User: The target is a bacterial LpdD-like chaperone-like domain-containing protein.

Target sequence: MQSIETIVSDSKRGYTLQGTVITLDNDDVVVVLGGGRDHIGAIGLAVPRPSLLDQNSISATTSVLTMPGHKDDEPAKYVSEKLAAATERNIAVITGIHYDNLAFTDLEILQKLWISLTEKIIVFINQK

Starting nanobody, numbered sequentially rather than by an antibody scheme: EVQLVESGGGLVQAGGSLRLSCVASGISLEDTLNAWYRQPPGNERDWVATILEDEPVYADSVKGRFTVSRDNAKNTLYLQMNSLEPEDTATYYCWDFEENIWGQGTLVTVSS

Reply: Every structure and outcome here is a prediction, and none rests on a binding measurement.

User: The first round is T50N, in the binder's CDR2. What happens?

Reply: The starting nanobody has no reliable placement on the target, so T50 has no contacts to describe. Predicted affinity rises, and this becomes the working design. N50 hydrogen-bonds to target N126, and its amide may help settle CDR2 against that helix.

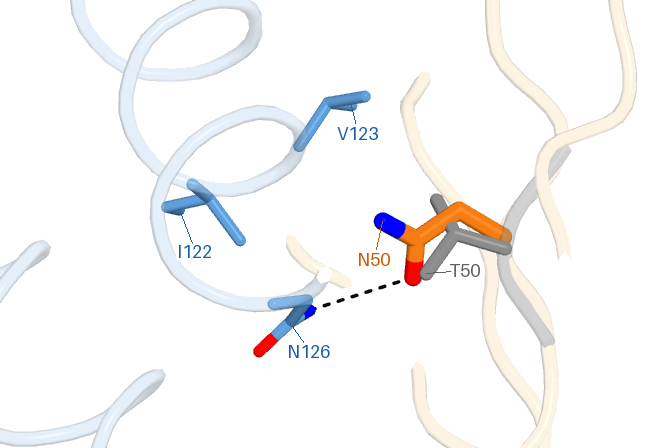
T50N beside target I122, V123 and N126, with the old side chain gray, the new one orange and target residues blue. Dashes in these pictures mark polar contacts in a single prediction; the discussion ignores those that don't recur across predictions.

User: Also in CDR2, L52 rests against target E119 and V123. What does L52Y do?

Reply: Predicted affinity falls sharply, so L52 stays. The variant has no dependable binding position, perhaps because the rigid ring fits poorly where leucine sits.

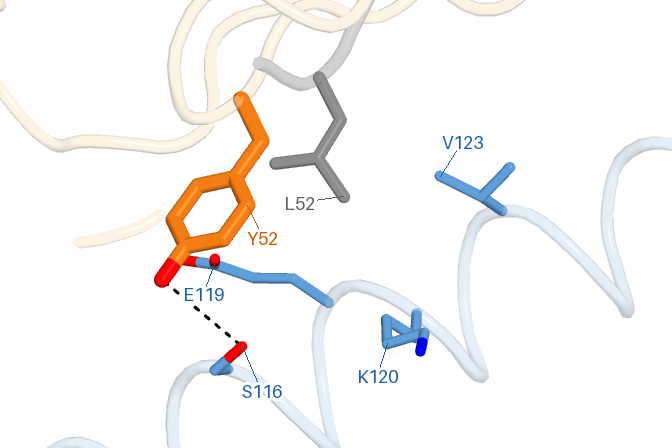
L52Y near target S116, E119, K120 and V123.

User: What about V57S? That CDR2 valine touches target V123 and Q127.

Reply: Predicted affinity rises, and the change is kept. Serine still lies against Q127 and now hydrogen-bonds to it, suggesting that a small polar group suits this glutamine better than a hydrophobic one.

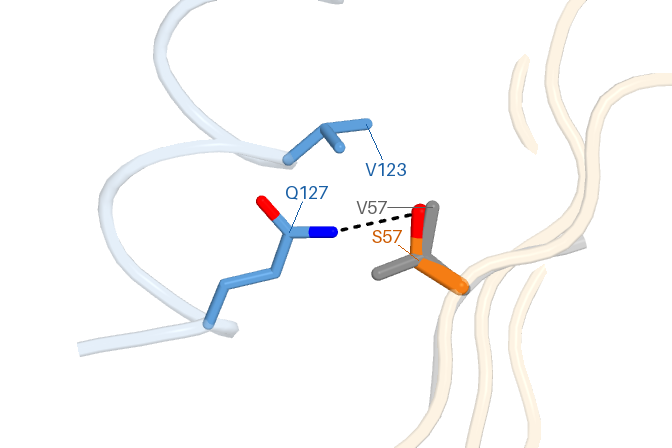
V57S with target V123 and Q127.

User: Binder L52 now touches target E119, K120 and V123. How does L52Y fare in this setting?

Reply: There is a large fall in predicted affinity, and leucine remains. Tyrosine meets the same three residues, while binder W102 loses contact with target N56. The ring may shift the whole nanobody, but the local contacts do not explain the result.

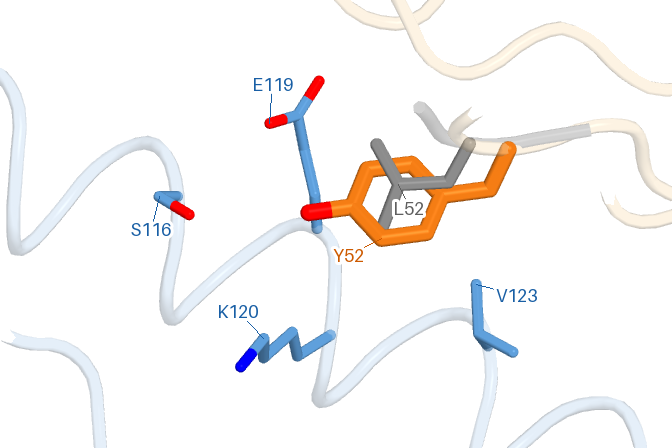
L52Y among target S116, E119, K120 and V123.

User: In CDR3, F97 nestles among target Y78, K82, T118, E119 and I122, and its backbone hydrogen-bonds to K82. What follows from F97R?

Reply: Predicted affinity falls steeply, and F97 is retained. No convincing complex emerges. Even with E119 nearby, a flexible, charged arginine probably cannot replace a nonpolar ring lodged between helices.

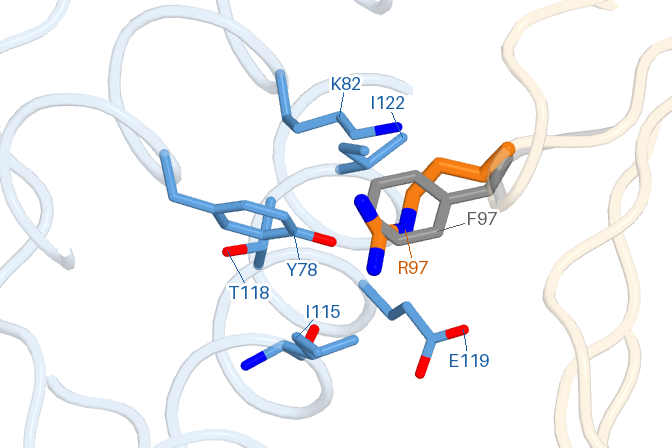
F97R overlaid on the earlier design's pose, near target Y78, K82, E119 and I122.

User: And F97H, in that same pocket?

Reply: This brings a large fall in predicted affinity and is dropped. The binder's placement becomes uncertain. Histidine is aromatic but smaller and more polar, so the pocket seems to need more than just a ring.

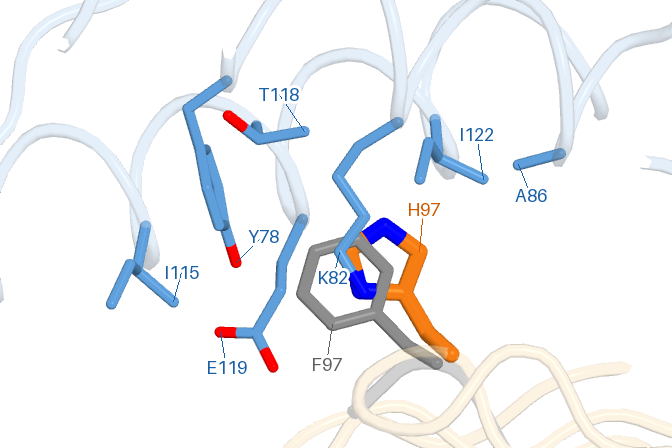
F97H overlaid on the earlier design's pose, near target Y78, K82, T118 and I122.

User: The next round pairs E98Q with N100L in CDR3. The E98 backbone hydrogen-bonds to target K82, and N100 to the backbone of target I58. What is the result?

Reply: Predicted affinity rises, and both join the working design. Q98 keeps the backbone bond, while L100 leaves I58 and lies against K82. Two other hydrogen bonds disappear, from binder R45 to target N56 and from binder F97 to K82. Leucine may gain by covering lysine's hydrocarbon stem, but neither change can be credited alone.

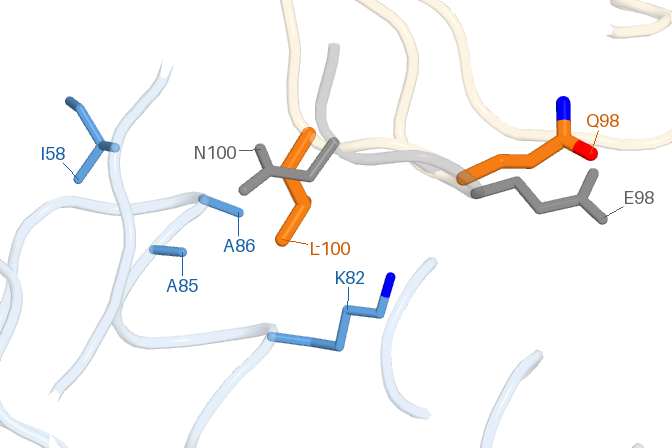
E98Q and N100L with target I58, K82, A85 and A86.

User: Binder N50 touches target V123 and hydrogen-bonds to N126. What does the reversal N50T do?

Reply: Predicted affinity falls a long way, so N50 stays. Threonine also bonds to N126, so that bond alone cannot explain asparagine's advantage. Binder T32, L33 and F97 lose contacts with target E119, V123 and Y78, respectively. Although binder L100 reaches target A86, binder E53 comes near the like-charged target E119. Asparagine probably helps hold the wider interface in register.

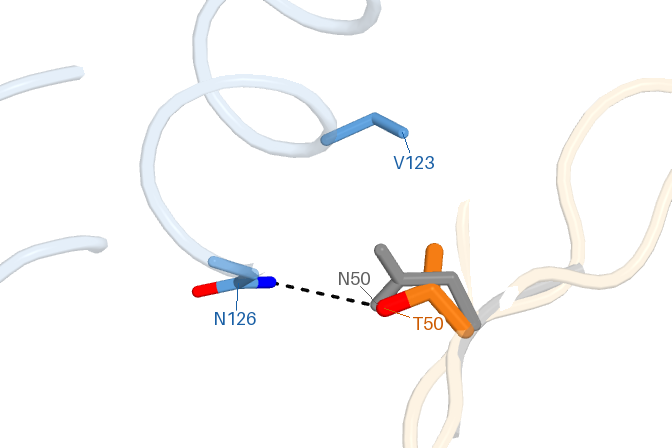
N50T beside target V123 and N126.

User: Binder L100 leans on target K82. How does L100I compare?

Reply: Predicted affinity is essentially level, and the working design keeps leucine. Isoleucine touches target K82, A85 and A86, while binder F97 regains its backbone bond to K82 and reaches target I115. The added contacts bring no clear benefit, suggesting that either medium-sized aliphatic side chain serves.

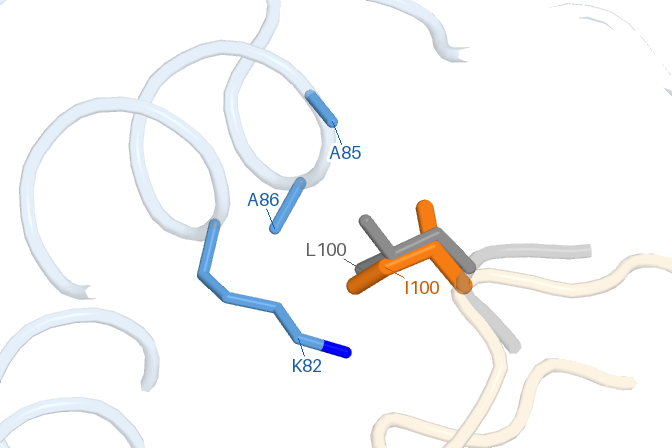
L100I with target K82, A85 and A86.

User: What about N50D together with F97Y? Binder N50 contacts target V123 and N126, and F97 sits among target Y78, K82, T118, E119 and I122.

Reply: Predicted affinity falls heavily, and neither is kept. The pair yields no trustworthy binding arrangement. Aspartate adds a charge near a hydrophobic patch, and tyrosine adds a hydroxyl to the pocket; either or both could be responsible.

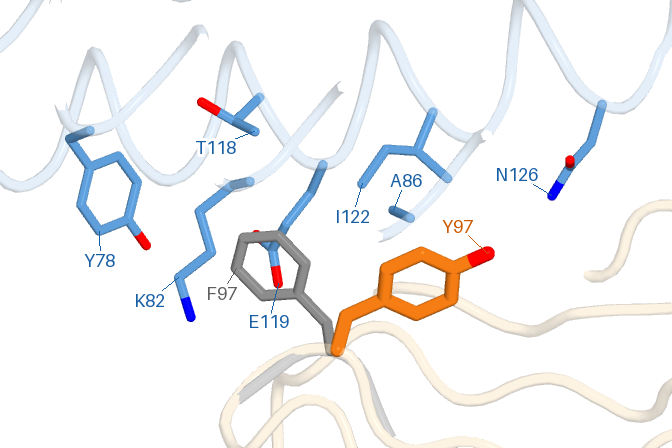
F97Y overlaid on the earlier design's pose, near target Y78, K82, I122 and N126.

User: I101 in CDR3 only grazes target loop residues N56 and S57. What comes of I101S?

Reply: Predicted affinity rises, so serine is carried forward. It makes no lasting target contact itself, but binder R45 again bonds to the backbone of target N56, and the F97 backbone to target K82. The benefit looks indirect: shedding a little-used hydrophobic group may let CDR3 settle better.

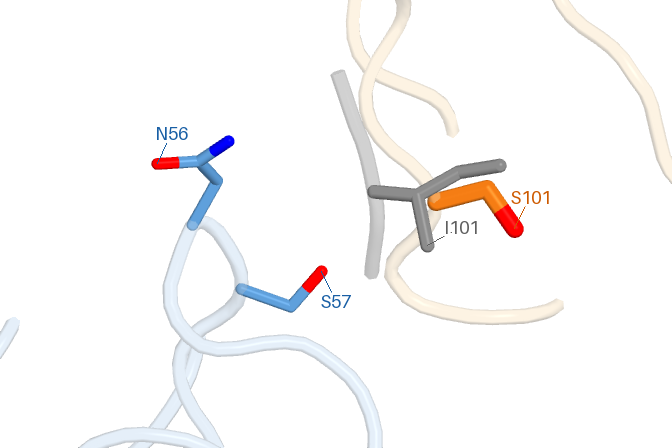
I101S near target N56 and S57.

User: Binder F97 now touches target I115 along with its other pocket partners. What happens with F97D?

Reply: The fall in predicted affinity is large, and phenylalanine stays. The variant cannot be placed reliably. Aspartate probably leaves much of the pocket empty while putting negative charge near target E119.

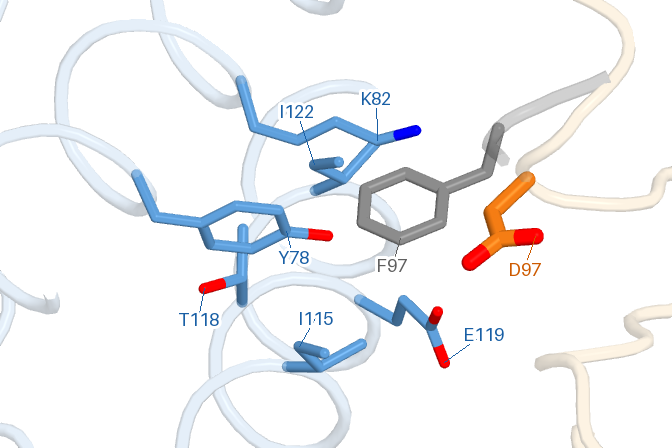
F97D with target Y78, K82, I115, T118, E119 and I122.

User: And L100W, where the binder's leucine contacts target K82?

Reply: Predicted affinity falls sharply, leaving L100 in place. Tryptophan covers target K82, A85 and A86, as isoleucine does. However, binder W95 loses A86, and both F97 and Q98 lose their backbone bonds to K82. The bulky ring likely displaces its CDR3 neighbours.

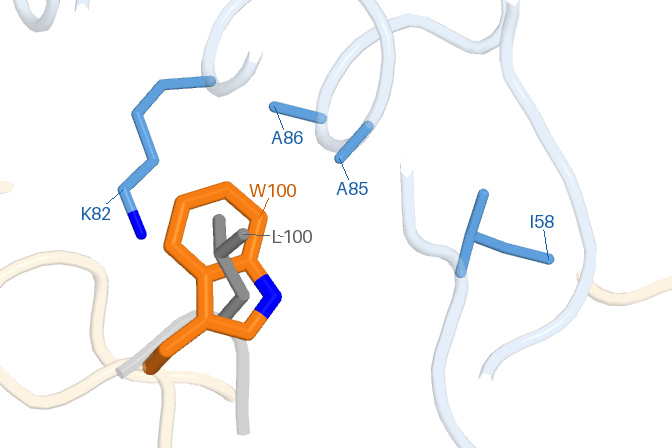
L100W beside target I58, K82, A85 and A86.

User: With S101 present, binder N50 still contacts target V123 and bonds to N126. How does N50T fare here?

Reply: Predicted affinity falls, and asparagine is retained. Threonine merely brushes those two residues, and binder L33 again loses V123. This fits the idea that N50 helps seat its neighbours on the helix.

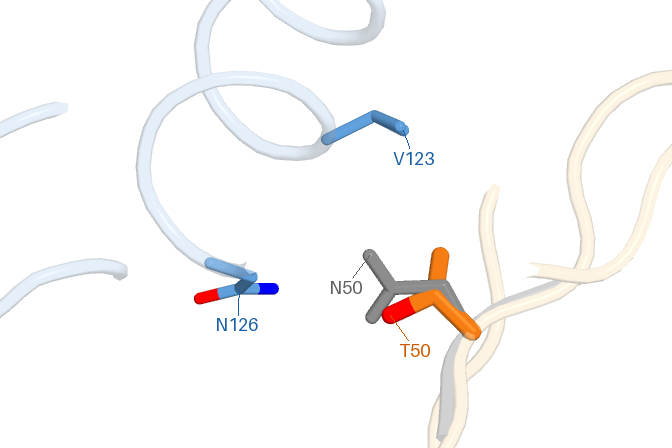
N50T with target V123 and N126.

User: This round combines S57I and L100N. Binder S57 rests on target Q127, and L100 on target K82. What is predicted?

Reply: Predicted affinity falls steeply, so both are discarded. I57 still touches Q127, and N100 bonds to the backbone of target I58. Binder N50 and L52 lose target V123, and L52 also loses K120. CDR2 appears to loosen, though the effects of the two changes cannot be separated.

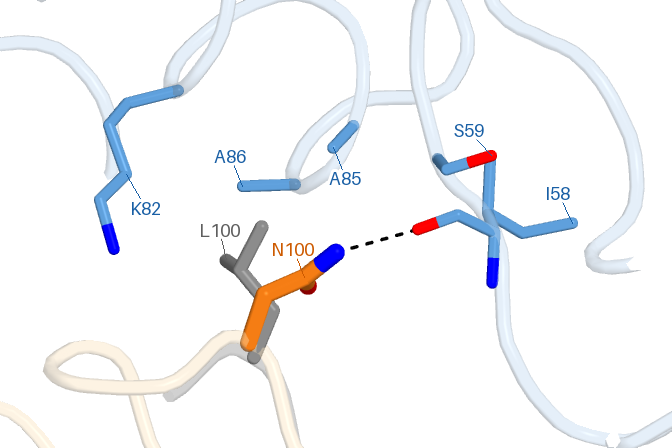
L100N near target I58, S59, K82, A85 and A86.

User: What does L52W do to the binder, given leucine's contacts with target E119, K120 and V123?

Reply: Predicted affinity falls, and the change is set aside. Tryptophan keeps all three contacts and adds a hydrogen bond to E119, but binder N50 loses V123. The new bond apparently does not repay the cost of accommodating a larger ring.

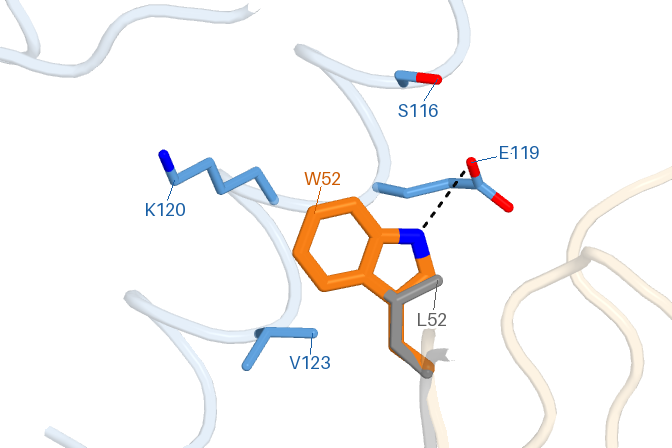
L52W among target S116, E119, K120 and V123.

User: And L52Y on this working design, starting from those same leucine contacts?

Reply: Here too predicted affinity falls, so L52 remains. Tyrosine touches the same three target residues, and binder N50 again parts from V123. Taken together, the variants at this position suggest that aromatic bulk disturbs the fit elsewhere.

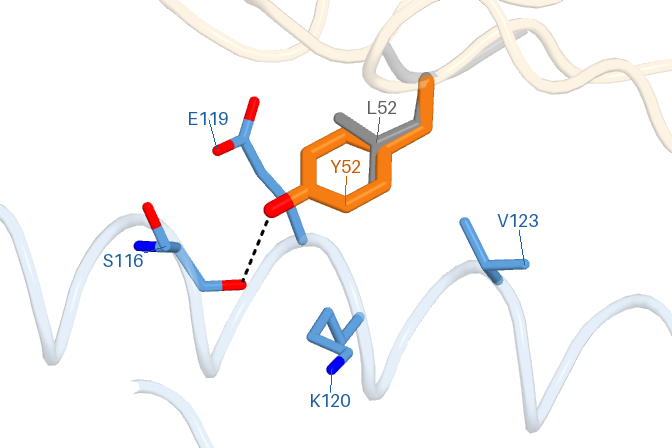
L52Y beside target S116, E119, K120 and V123.

User: In CDR1, L33 lies against target E119, I122 and V123, with a backbone hydrogen bond to E119. What about L33M?

Reply: Predicted affinity falls greatly, and leucine is kept. Methionine preserves the bond and the contacts with E119 and I122, but misses V123. Binder N50 and L52 lose V123 too, and N50 no longer bonds to target N126. Leucine's branched shape may organize this patch in a way that hydrophobicity alone cannot.

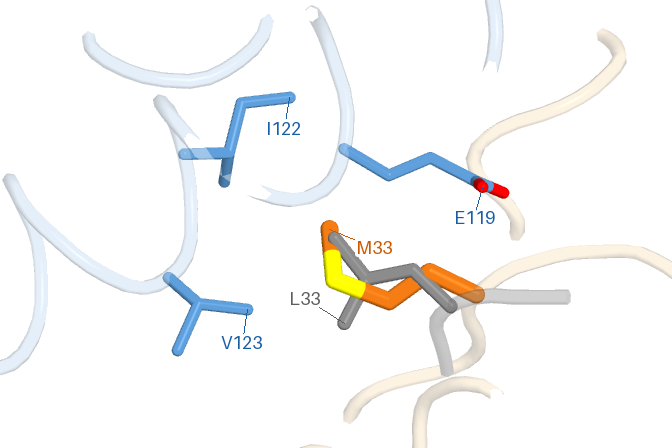
L33M with target E119, I122 and V123.

User: How does L33D fare against those same three target residues?

Reply: It produces a large fall in predicted affinity and is not adopted. No well-defined complex results. Aspartate probably removes nonpolar cover from target I122 and V123 while repelling E119.

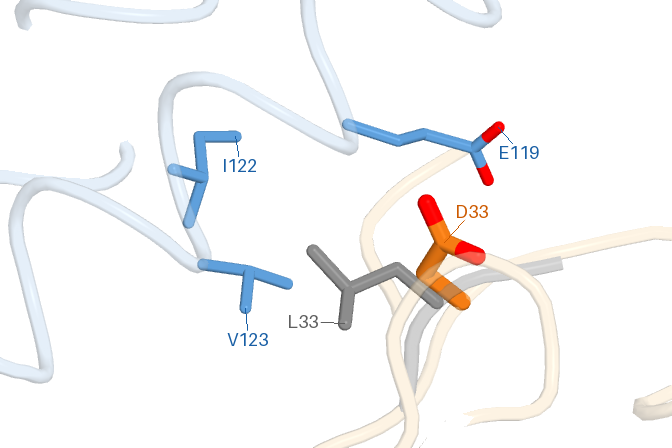
L33D overlaid on the earlier design's pose, near target E119, I122 and V123.

User: Which design is best overall, and what does this target want from a binder?

Reply: The best carries T50N, V57S, E98Q, N100L and I101S. Its predicted affinity is far above that of the start, and its interface is modelled with confidence.

Final sequence: EVQLVESGGGLVQAGGSLRLSCVASGISLEDTLNAWYRQPPGNERDWVANILEDEPSYADSVKGRFTVSRDNAKNTLYLQMNSLEPEDTATYYCWDFQELSWGQGTLVTVSS

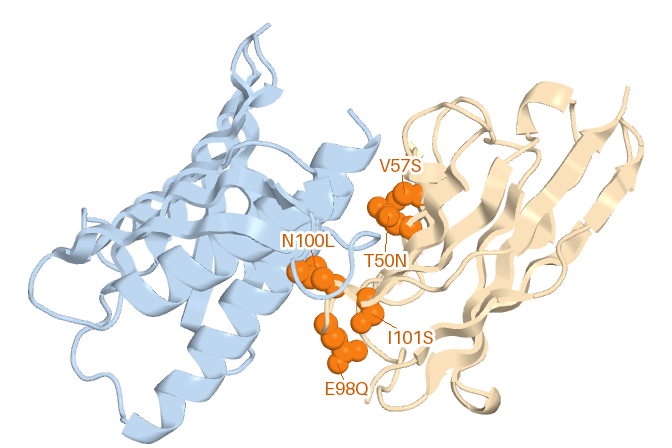
The whole final complex, with the target pale blue, the binder pale orange and side chains that differ from the start as orange spheres.

The predictions favor closely fitted hydrophobic side chains on the target's helices. Phenylalanine at binder position 97 fills the pocket formed by target Y78, K82, I115, T118, E119 and I122. Leucines at binder positions 33 and 52 cover the patch around target E119 and V123. Leucine or isoleucine suits binder position 100, against target K82, which also bonds to the backbones of binder F97 and Q98.

Around this core they favor modest polar residues on the binder: asparagine at 50 facing target N126, serine at 57 beside target Q127, and serine at 101, off the target surface. Binder T32, R45, W47, W95 and W102 add contacts, though no round tests them.

The predictions argue against charge or histidine at binder position 97, methionine or aspartate at 33, threonine at 50, large aromatic rings at 52 and tryptophan at 100. On this surface, a side chain that gains contacts of its own is still disfavored if it unseats its neighbours from target V123 or K82.